Researcher: The binder covers a patch of strands and adjoining loops on its target, a translation elongation factor EFTu-like domain-containing protein.

The target sequence is: MPEEKIGSVFDYFAKIGVAAVRIEEGTLRVGDTIHIKGHTTDFTQQVTSMQIEKQPVEEAKPGDEVGIKVEDRVRRGDKVYKVIE

The starting design, a 94-residue minibinder, is: SLEELKARREAIELMHSALIDKYTAVNKQIIQNKQRLRRAIRDGSGGGKAEAAAVRRRLAVLRRKSAKLVEQIFVVWRALREVEEAIEEEEAGQ

Backbone model:
Amino acid sequence: MPEEKIGSVFDYFAKIGVAAVRIEEGTLRVGDTIHIKGHTTDFTQQVTSMQIEKQPVEEAKPGDEVGIKVEDRVRRGDKVYKVIE
Amino acid sequence: SLEELKARREAIELMHSALIDKYTAVNKQIIQNKQRLRRAIRDGSGGGKAEAAAVRRRLAVLRRKSAKLVEQIFVVWRALREVEEAIEEEEAGQ
């Protein structure tokens, strides 16, 4: 499956299972499939919700810093790819 | 007091997290039903058209529920900001 790098993880809130992701390229929408990959991280999930400043959003663009509910632990510096379907 | 404000902040944070969890669960159902709709449309038969109509009705209900949760999250978020401002004011000695 083709993938486009869209950003990276800059923080992780383990208590609530939320990755803080900086969007660098492209557009990410609720419902998209993302692949999060790093040294200790490699999994794929759908984006079921996103928040900017703790407020739900449907779309994130370059420059946005978004909270994304994640299914597994992530690390700072992990890369986030959008799976192109 | 500052201790009371910090306890209130923690309670509001739990409420916000619970609402986000509910919102996320509704979004999961919306995503699943969008997939069902696409399959029903591809089918194109009389059965497929009937299924598409039913799924569209389900999606309308889910989208209204999602919108209600967004409103609730906004209210809780405002409460959180107010308590955080009060904490900052107390810590500043005002």

How do they meet?

Modeller: The binder's first helix lies across target Thr48, Ser49 and Gln51, while its second covers the target loop from Glu53 to Pro56. All structures and binding changes here come from a model's assessment of each interface, not from measurement. Each candidate makes substitutions in the reference, the best binder so far, and replaces it only by improving on it.

Researcher: Do aspartate 21 to glutamate, isoleucine 31 to valine and phenylalanine 74 to isoleucine make a weaker or stronger partner?

Modeller: Weaker, the model predicts. In the reference, Asp21 forms a salt bridge with target Lys69, Ile31 rests against target Gly31 and Thr48, and Phe74 grazes target Gln55. The candidate cannot be placed reliably, so its contacts and the culprit are unknown.

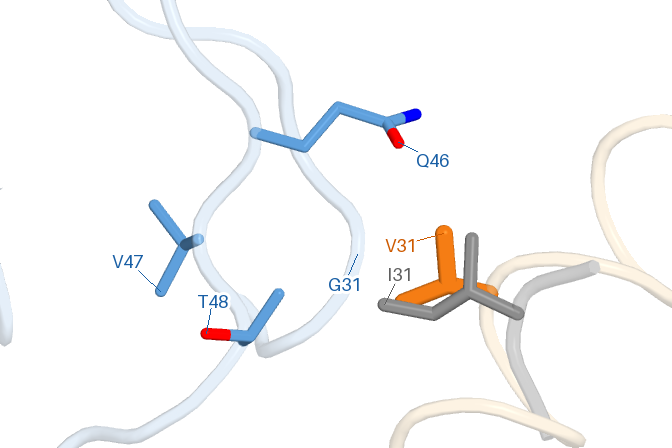
Isoleucine 31 to valine near target Gly31 and Thr48, with the old side chain gray, the new orange and target residues blue. The close-ups each come from a single predicted structure, whose polar contacts are dashed; the discussion ignores those that don't recur across predictions.

Researcher: Is tyrosine 23 to proline, with glutamine 35 to methionine, deleterious to binding?

Modeller: Yes, deleterious in the prediction, with no dependable binding arrangement. Tyr23 lies against target Ser49 and Pro56 and hydrogen-bonds to target Glu58, whereas Gln35 only brushes target Gln46. Proline removes the aromatic ring and tends to break helices, making it the likelier cause.

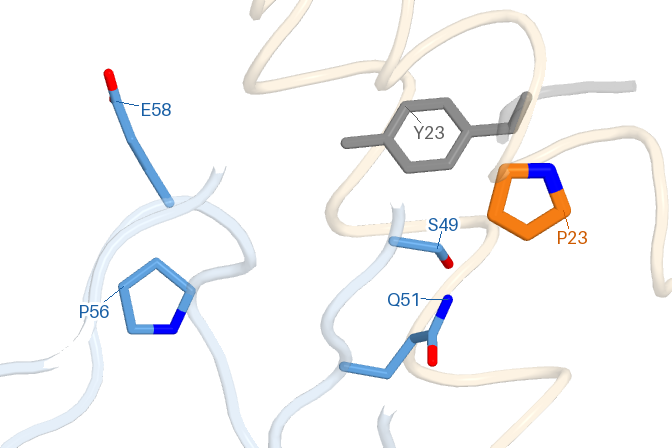
Tyrosine 23 to proline near target Ser49, Pro56 and Glu58.

Researcher: Could you say whether isoleucine 20 to leucine with leucine 80 to lysine is favourable?

Modeller: Unfavourable, as modelled, and the docking becomes uncertain. Ile20 contacts target Gln51, and Leu80 contacts target Lys54. Two neighbouring lysines may repel, though neither substitution is isolated.

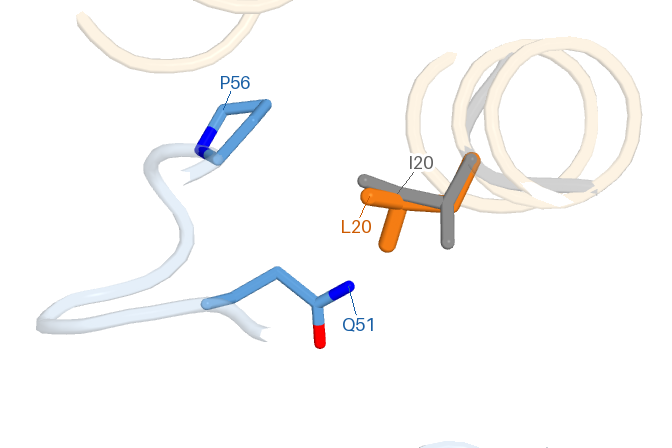
Isoleucine 20 to leucine, overlaid on the reference pose near target Gln51 and Pro56.

Researcher: Is binding better with asparagine 27 to glutamate and phenylalanine 74 to tyrosine?

Modeller: No, predicted to be worse, with no settled placement. Asn27 hydrogen-bonds to the backbone of target Thr48, and glutamate, lacking an amide donor, may lose that bond. The part played by Tyr74 is unresolved.

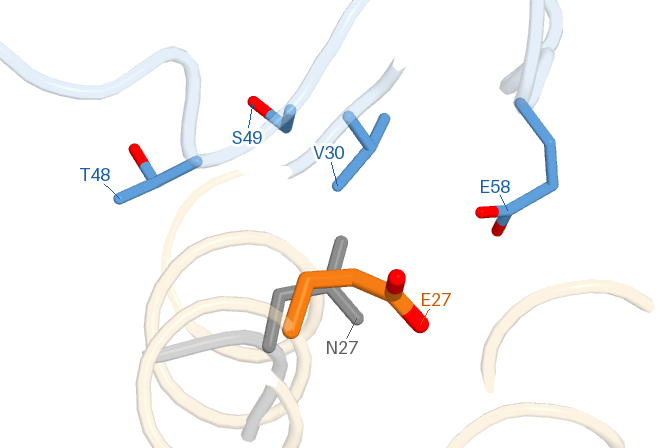
Asparagine 27 to glutamate, overlaid on the reference pose near target Val30 and Thr48.

Researcher: Does phenylalanine 74 to isoleucine alone give a weaker or stronger partner?

Modeller: Weaker, it appears from the model, which finds no reliable complex. Phe74's faint contact with target Gln55 hardly explains this; perhaps beta-branched isoleucine suits the helix less well.

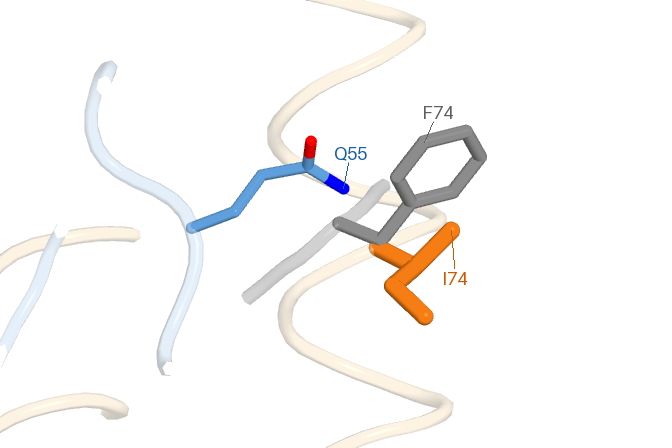
Phenylalanine 74 to isoleucine near target Gln55.

Researcher: Is asparagine 27 to histidine deleterious?

Modeller: Yes, it is predicted to be, and the binder's position becomes doubtful. The bulkier ring probably cannot reproduce asparagine's hydrogen bond to the backbone of target Thr48, which demands a particular distance and angle.

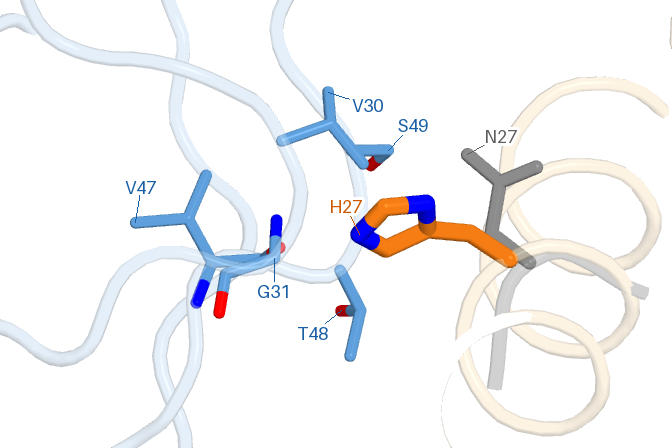
Asparagine 27 to histidine, overlaid on the reference pose near target Val30 and Thr48.

Researcher: Is isoleucine 31 to valine with tryptophan 77 to tyrosine a favourable change?

Modeller: No, computed as unfavourable, without a trustworthy fit. Trp77 hydrogen-bonds to the backbone of target Glu53 and leans on target Gln55. Tyrosine puts its donor elsewhere, and valine has less reach toward target Gly31 and Thr48, so either could matter.

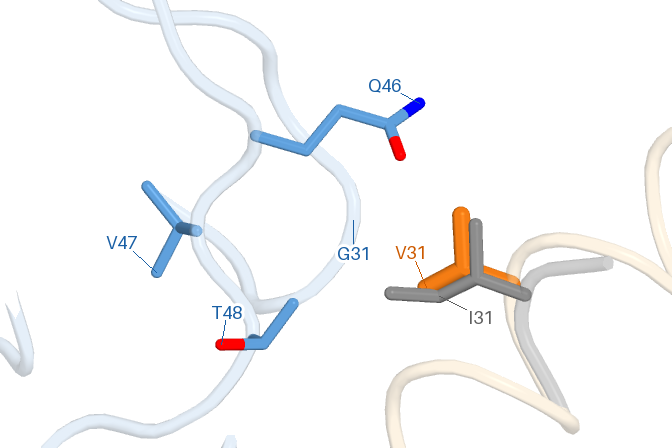
Isoleucine 31 to valine near target Gly31 and Thr48.

Researcher: Does it bind better with phenylalanine 74 to arginine and glutamate 85 to alanine?

Modeller: Yes, better in the model, and this candidate becomes the reference. Arg74 only skims target Gln55, as phenylalanine does, and position 85 has no lasting contact either way. The contacts leave the gain unexplained.

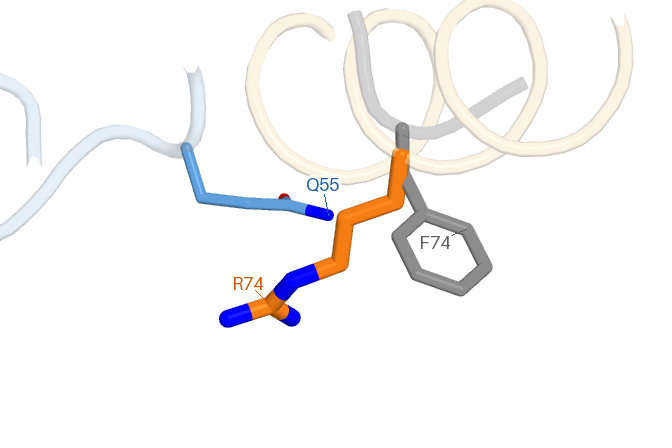
Phenylalanine 74 to arginine near target Gln55.

Researcher: Is the isoleucine 20 to methionine candidate a weaker or stronger partner?

Modeller: Far stronger, by prediction, so Met20 joins the reference. Both side chains sit against target Gln51. With the partner unchanged, I infer that flexible, unbranched methionine fits this surface more closely.

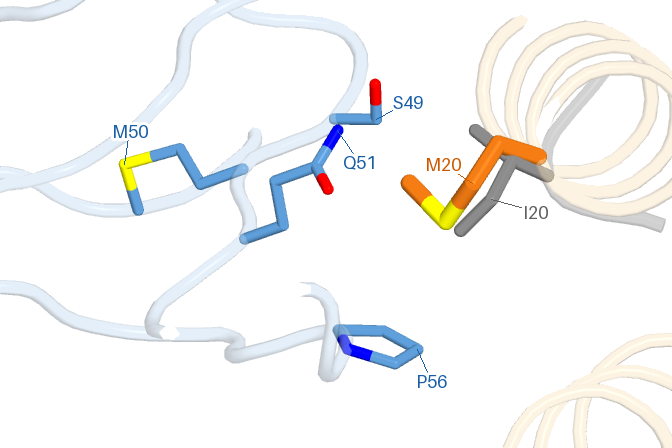
Isoleucine 20 to methionine near target Gln51 and Pro56.

Researcher: Are lysine 28 to leucine and arginine 74 to methionine deleterious?

Modeller: No, neutral as computed, and neither is kept. Leu28 preserves lysine's contact with target Thr48, Met74 settles onto target Gln55, and Trp77 gains contact with target Lys54. Binder Tyr23 loses its hydrogen bond to target Glu58, possibly offsetting the extra packing.

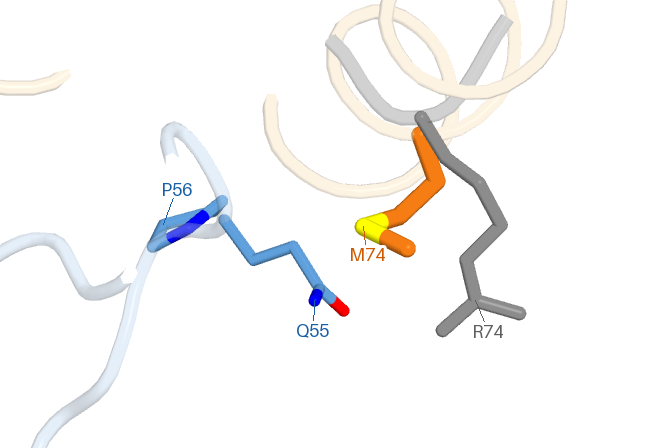
Arginine 74 to methionine near target Gln55 and Pro56.

Researcher: Are leucine 14 to glutamate, glutamine 32 to lysine and serine 66 to arginine favourable together?

Modeller: Yes, predicted favourable, and all three enter the reference. None of the old residues steadily touches the target. Now Arg66 forms a salt bridge with target Glu58, Glu14 grazes target Lys15, and Lys32 stays clear. Elsewhere, Met20 gains target Pro56 and Asn27 gains target Val30, while Tyr23 gives up its bond to Glu58. Arginine's reach and charge plausibly help, but the credit belongs to the set.

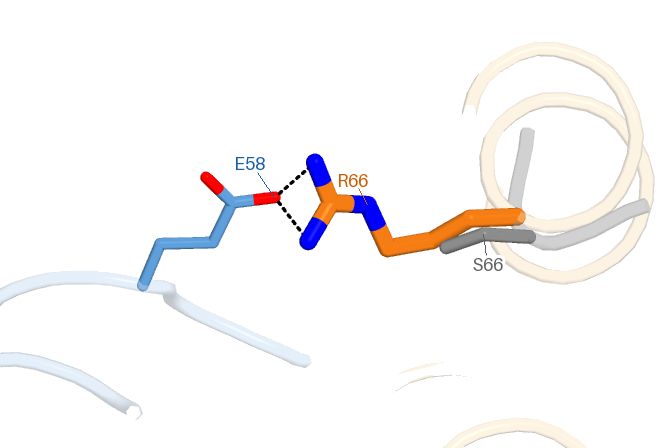
Serine 66 to arginine near target Glu58.

Researcher: Is binding better with histidine 16 to asparagine, alanine 50 to valine and valine 55 to isoleucine?

Modeller: No, far worse in the prediction. Asn16 retains histidine's packing and backbone hydrogen bond with target Lys54, and binder positions 50 and 55 remain outside the interface. Asn27 loses contact with target Val30, which scarcely explains so large a drop.

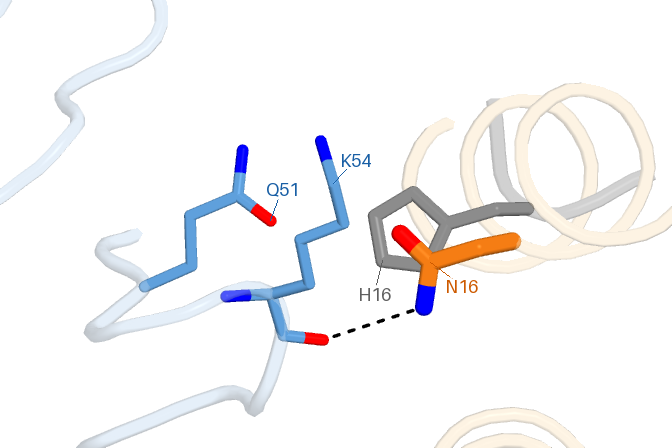
Histidine 16 to asparagine near target Gln51 and Lys54.

Researcher: Do lysine 34 to serine and glutamate 90 to alanine make a weaker or stronger partner?

Modeller: Apparently neither, according to the model, so the reference stands. Neither position engages the target before or after.

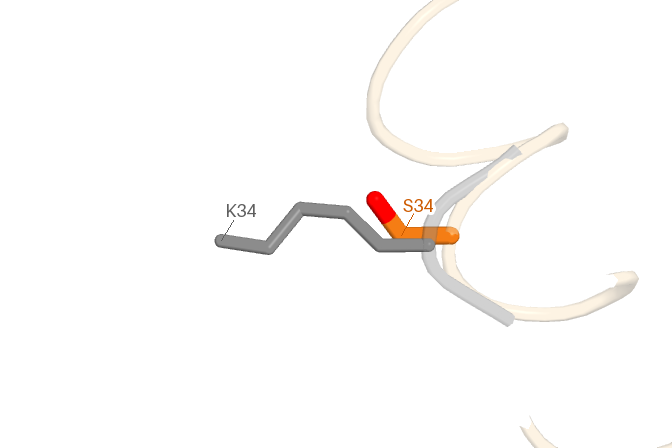
Lysine 34 to serine, with no target residue close enough to draw.

Researcher: Are isoleucine 12 to leucine, glutamate 13 to aspartate and alanine 50 to valine deleterious?

Modeller: No, they are predicted neutral and left behind. Asp13 gains a salt bridge with target Lys54 while Leu80 loses contact with that lysine, perhaps an even trade. Binder positions 12 and 50 make no steady contact.

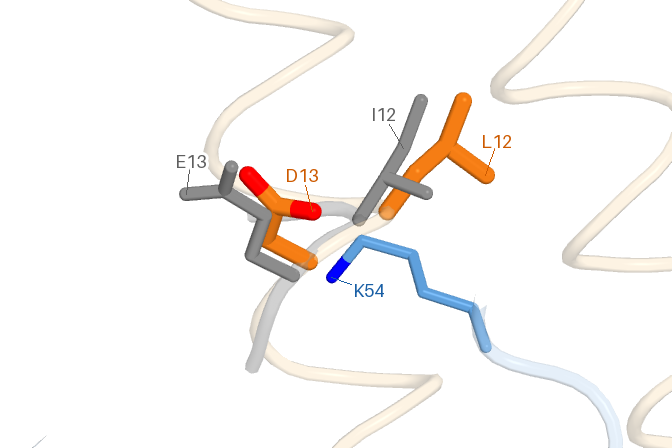
Glutamate 13 to aspartate and isoleucine 12 to leucine, with target Lys54.

Researcher: Could you say whether tyrosine 23 to alanine with arginine 74 to glutamate is favourable?

Modeller: Strongly unfavourable, as modelled. Ala23 cannot reach target Ser49 and Pro56, which tyrosine covers, while Glu74 brushes target Gln55 much as arginine does. Losing the ring probably dominates, although the charge reversal may contribute.

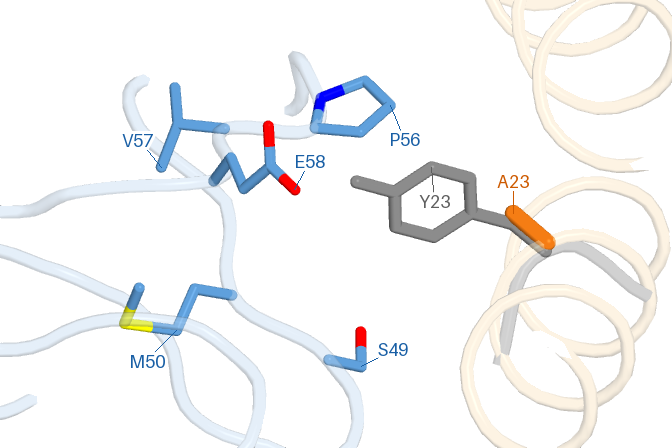
Tyrosine 23 to alanine near target Ser49 and Pro56.

Researcher: Does it bind better with isoleucine 12 to leucine and arginine 63 to tyrosine?

Modeller: No, predicted binding is about the same, and the reference stays. Both positions remain off the interface, and Arg66 adds packing against target Glu58 without evident benefit.

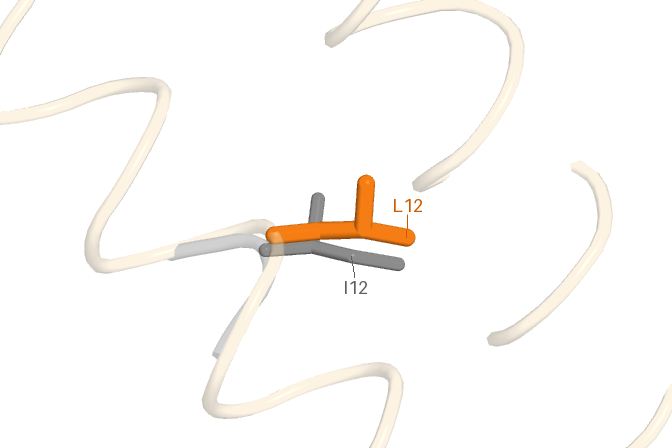
Isoleucine 12 to leucine, with no target residue close enough to draw.

Researcher: Is the candidate with glutamate 14 to proline and aspartate 21 to methionine weaker or stronger?

Modeller: Far weaker, the model suggests, with no credible docking. Methionine cannot replace Asp21's salt bridge to target Lys69, and proline may distort the first helix where Glu14 skims target Lys15. Their effects cannot be separated.

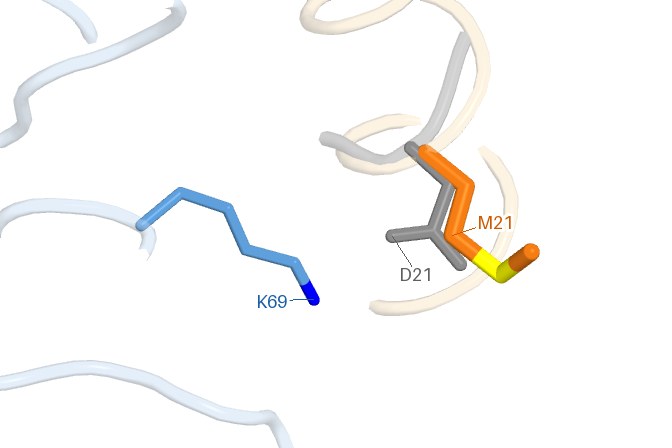
Aspartate 21 to methionine, overlaid on the reference pose near target Lys69.

Researcher: Is glutamate 90 to alanine deleterious by itself?

Modeller: No, it is computed to be neutral and is not adopted. That fits a position where neither side chain holds onto the target.

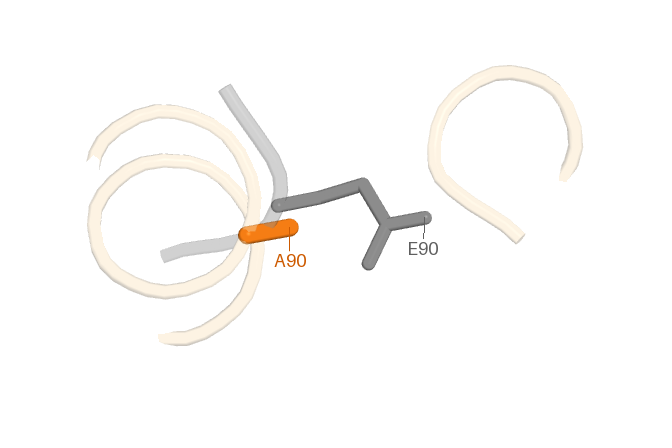
Glutamate 90 to alanine, with no target residue close enough to draw.

Researcher: Are methionine 20 to tyrosine and asparagine 27 to tyrosine favourable?

Modeller: No, highly unfavourable in the prediction, which leaves the complex uncertain. Met20 fits against target Gln51 and Pro56, and Asn27 against target Val30 and the Thr48 backbone. Large, rigid rings may crowd either site.

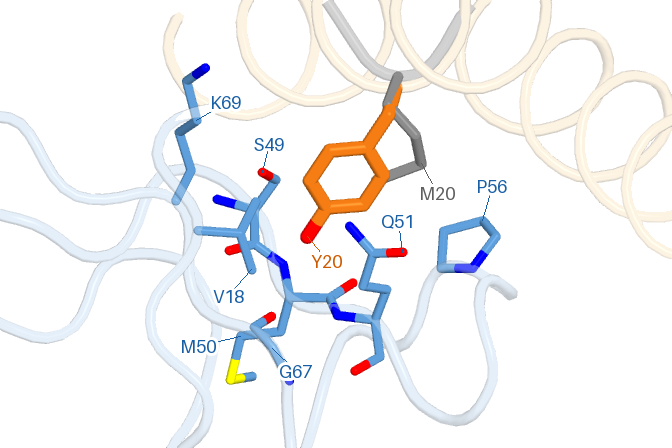
Methionine 20 to tyrosine, overlaid on the reference pose near target Ser49, Gln51 and Pro56.

Researcher: Which design is best overall?

Modeller: The one carrying leucine 14 to glutamate, isoleucine 20 to methionine, glutamine 32 to lysine, serine 66 to arginine, phenylalanine 74 to arginine and glutamate 85 to alanine. It is predicted to bind far better than the start, with a confidently modelled interface.

Its sequence is: SLEELKARREAIEEMHSALMDKYTAVNKQIIKNKQRLRRAIRDGSGGGKAEAAAVRRRLAVLRRKRAKLVEQIRVVWRALREVEAAIEEEEAGQ

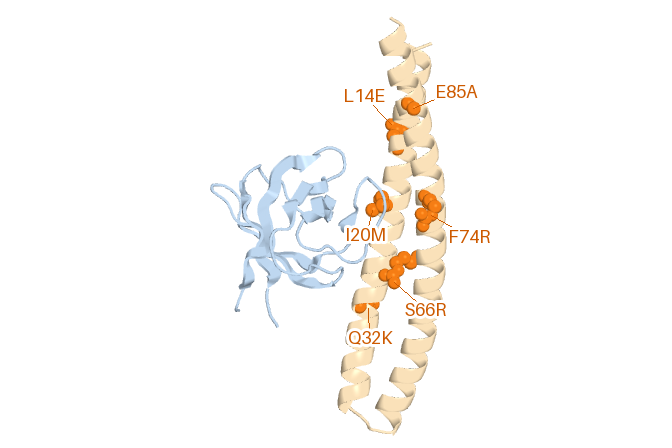
The final complex, with the target pale blue, the binder pale orange and side chains that differ from the start as orange spheres.

Researcher: What does this target want from a binder?

Modeller: On the first helix, the predictions favour flexible methionine at 20 against target Gln51 and Pro56, the clearest single gain. They also favour an aromatic ring at 23 over target Ser49 and Pro56, a small amide at 27 for the backbone of target Thr48, and aspartate at 21 facing target Lys69. Around these, His16 bonds to the backbone of target Lys54, Thr24 bonds to target Ser49, and Lys28 and Ile31 cover target Thr48.

On the second helix, the favoured design pairs Arg66 with target Glu58, sets hydrophobic Val70 and Ile73 on target Pro56 and Leu80 on target Lys54, and uses Trp77 to reach the backbone of target Glu53. Most of these preferences rest on modelled contacts or grouped substitutions.

The predictions argue against histidine at 27 and isoleucine at 74 and, less directly, against proline in the first helix, a small residue at 23, tyrosines at 20 and 27, and lysine at 80.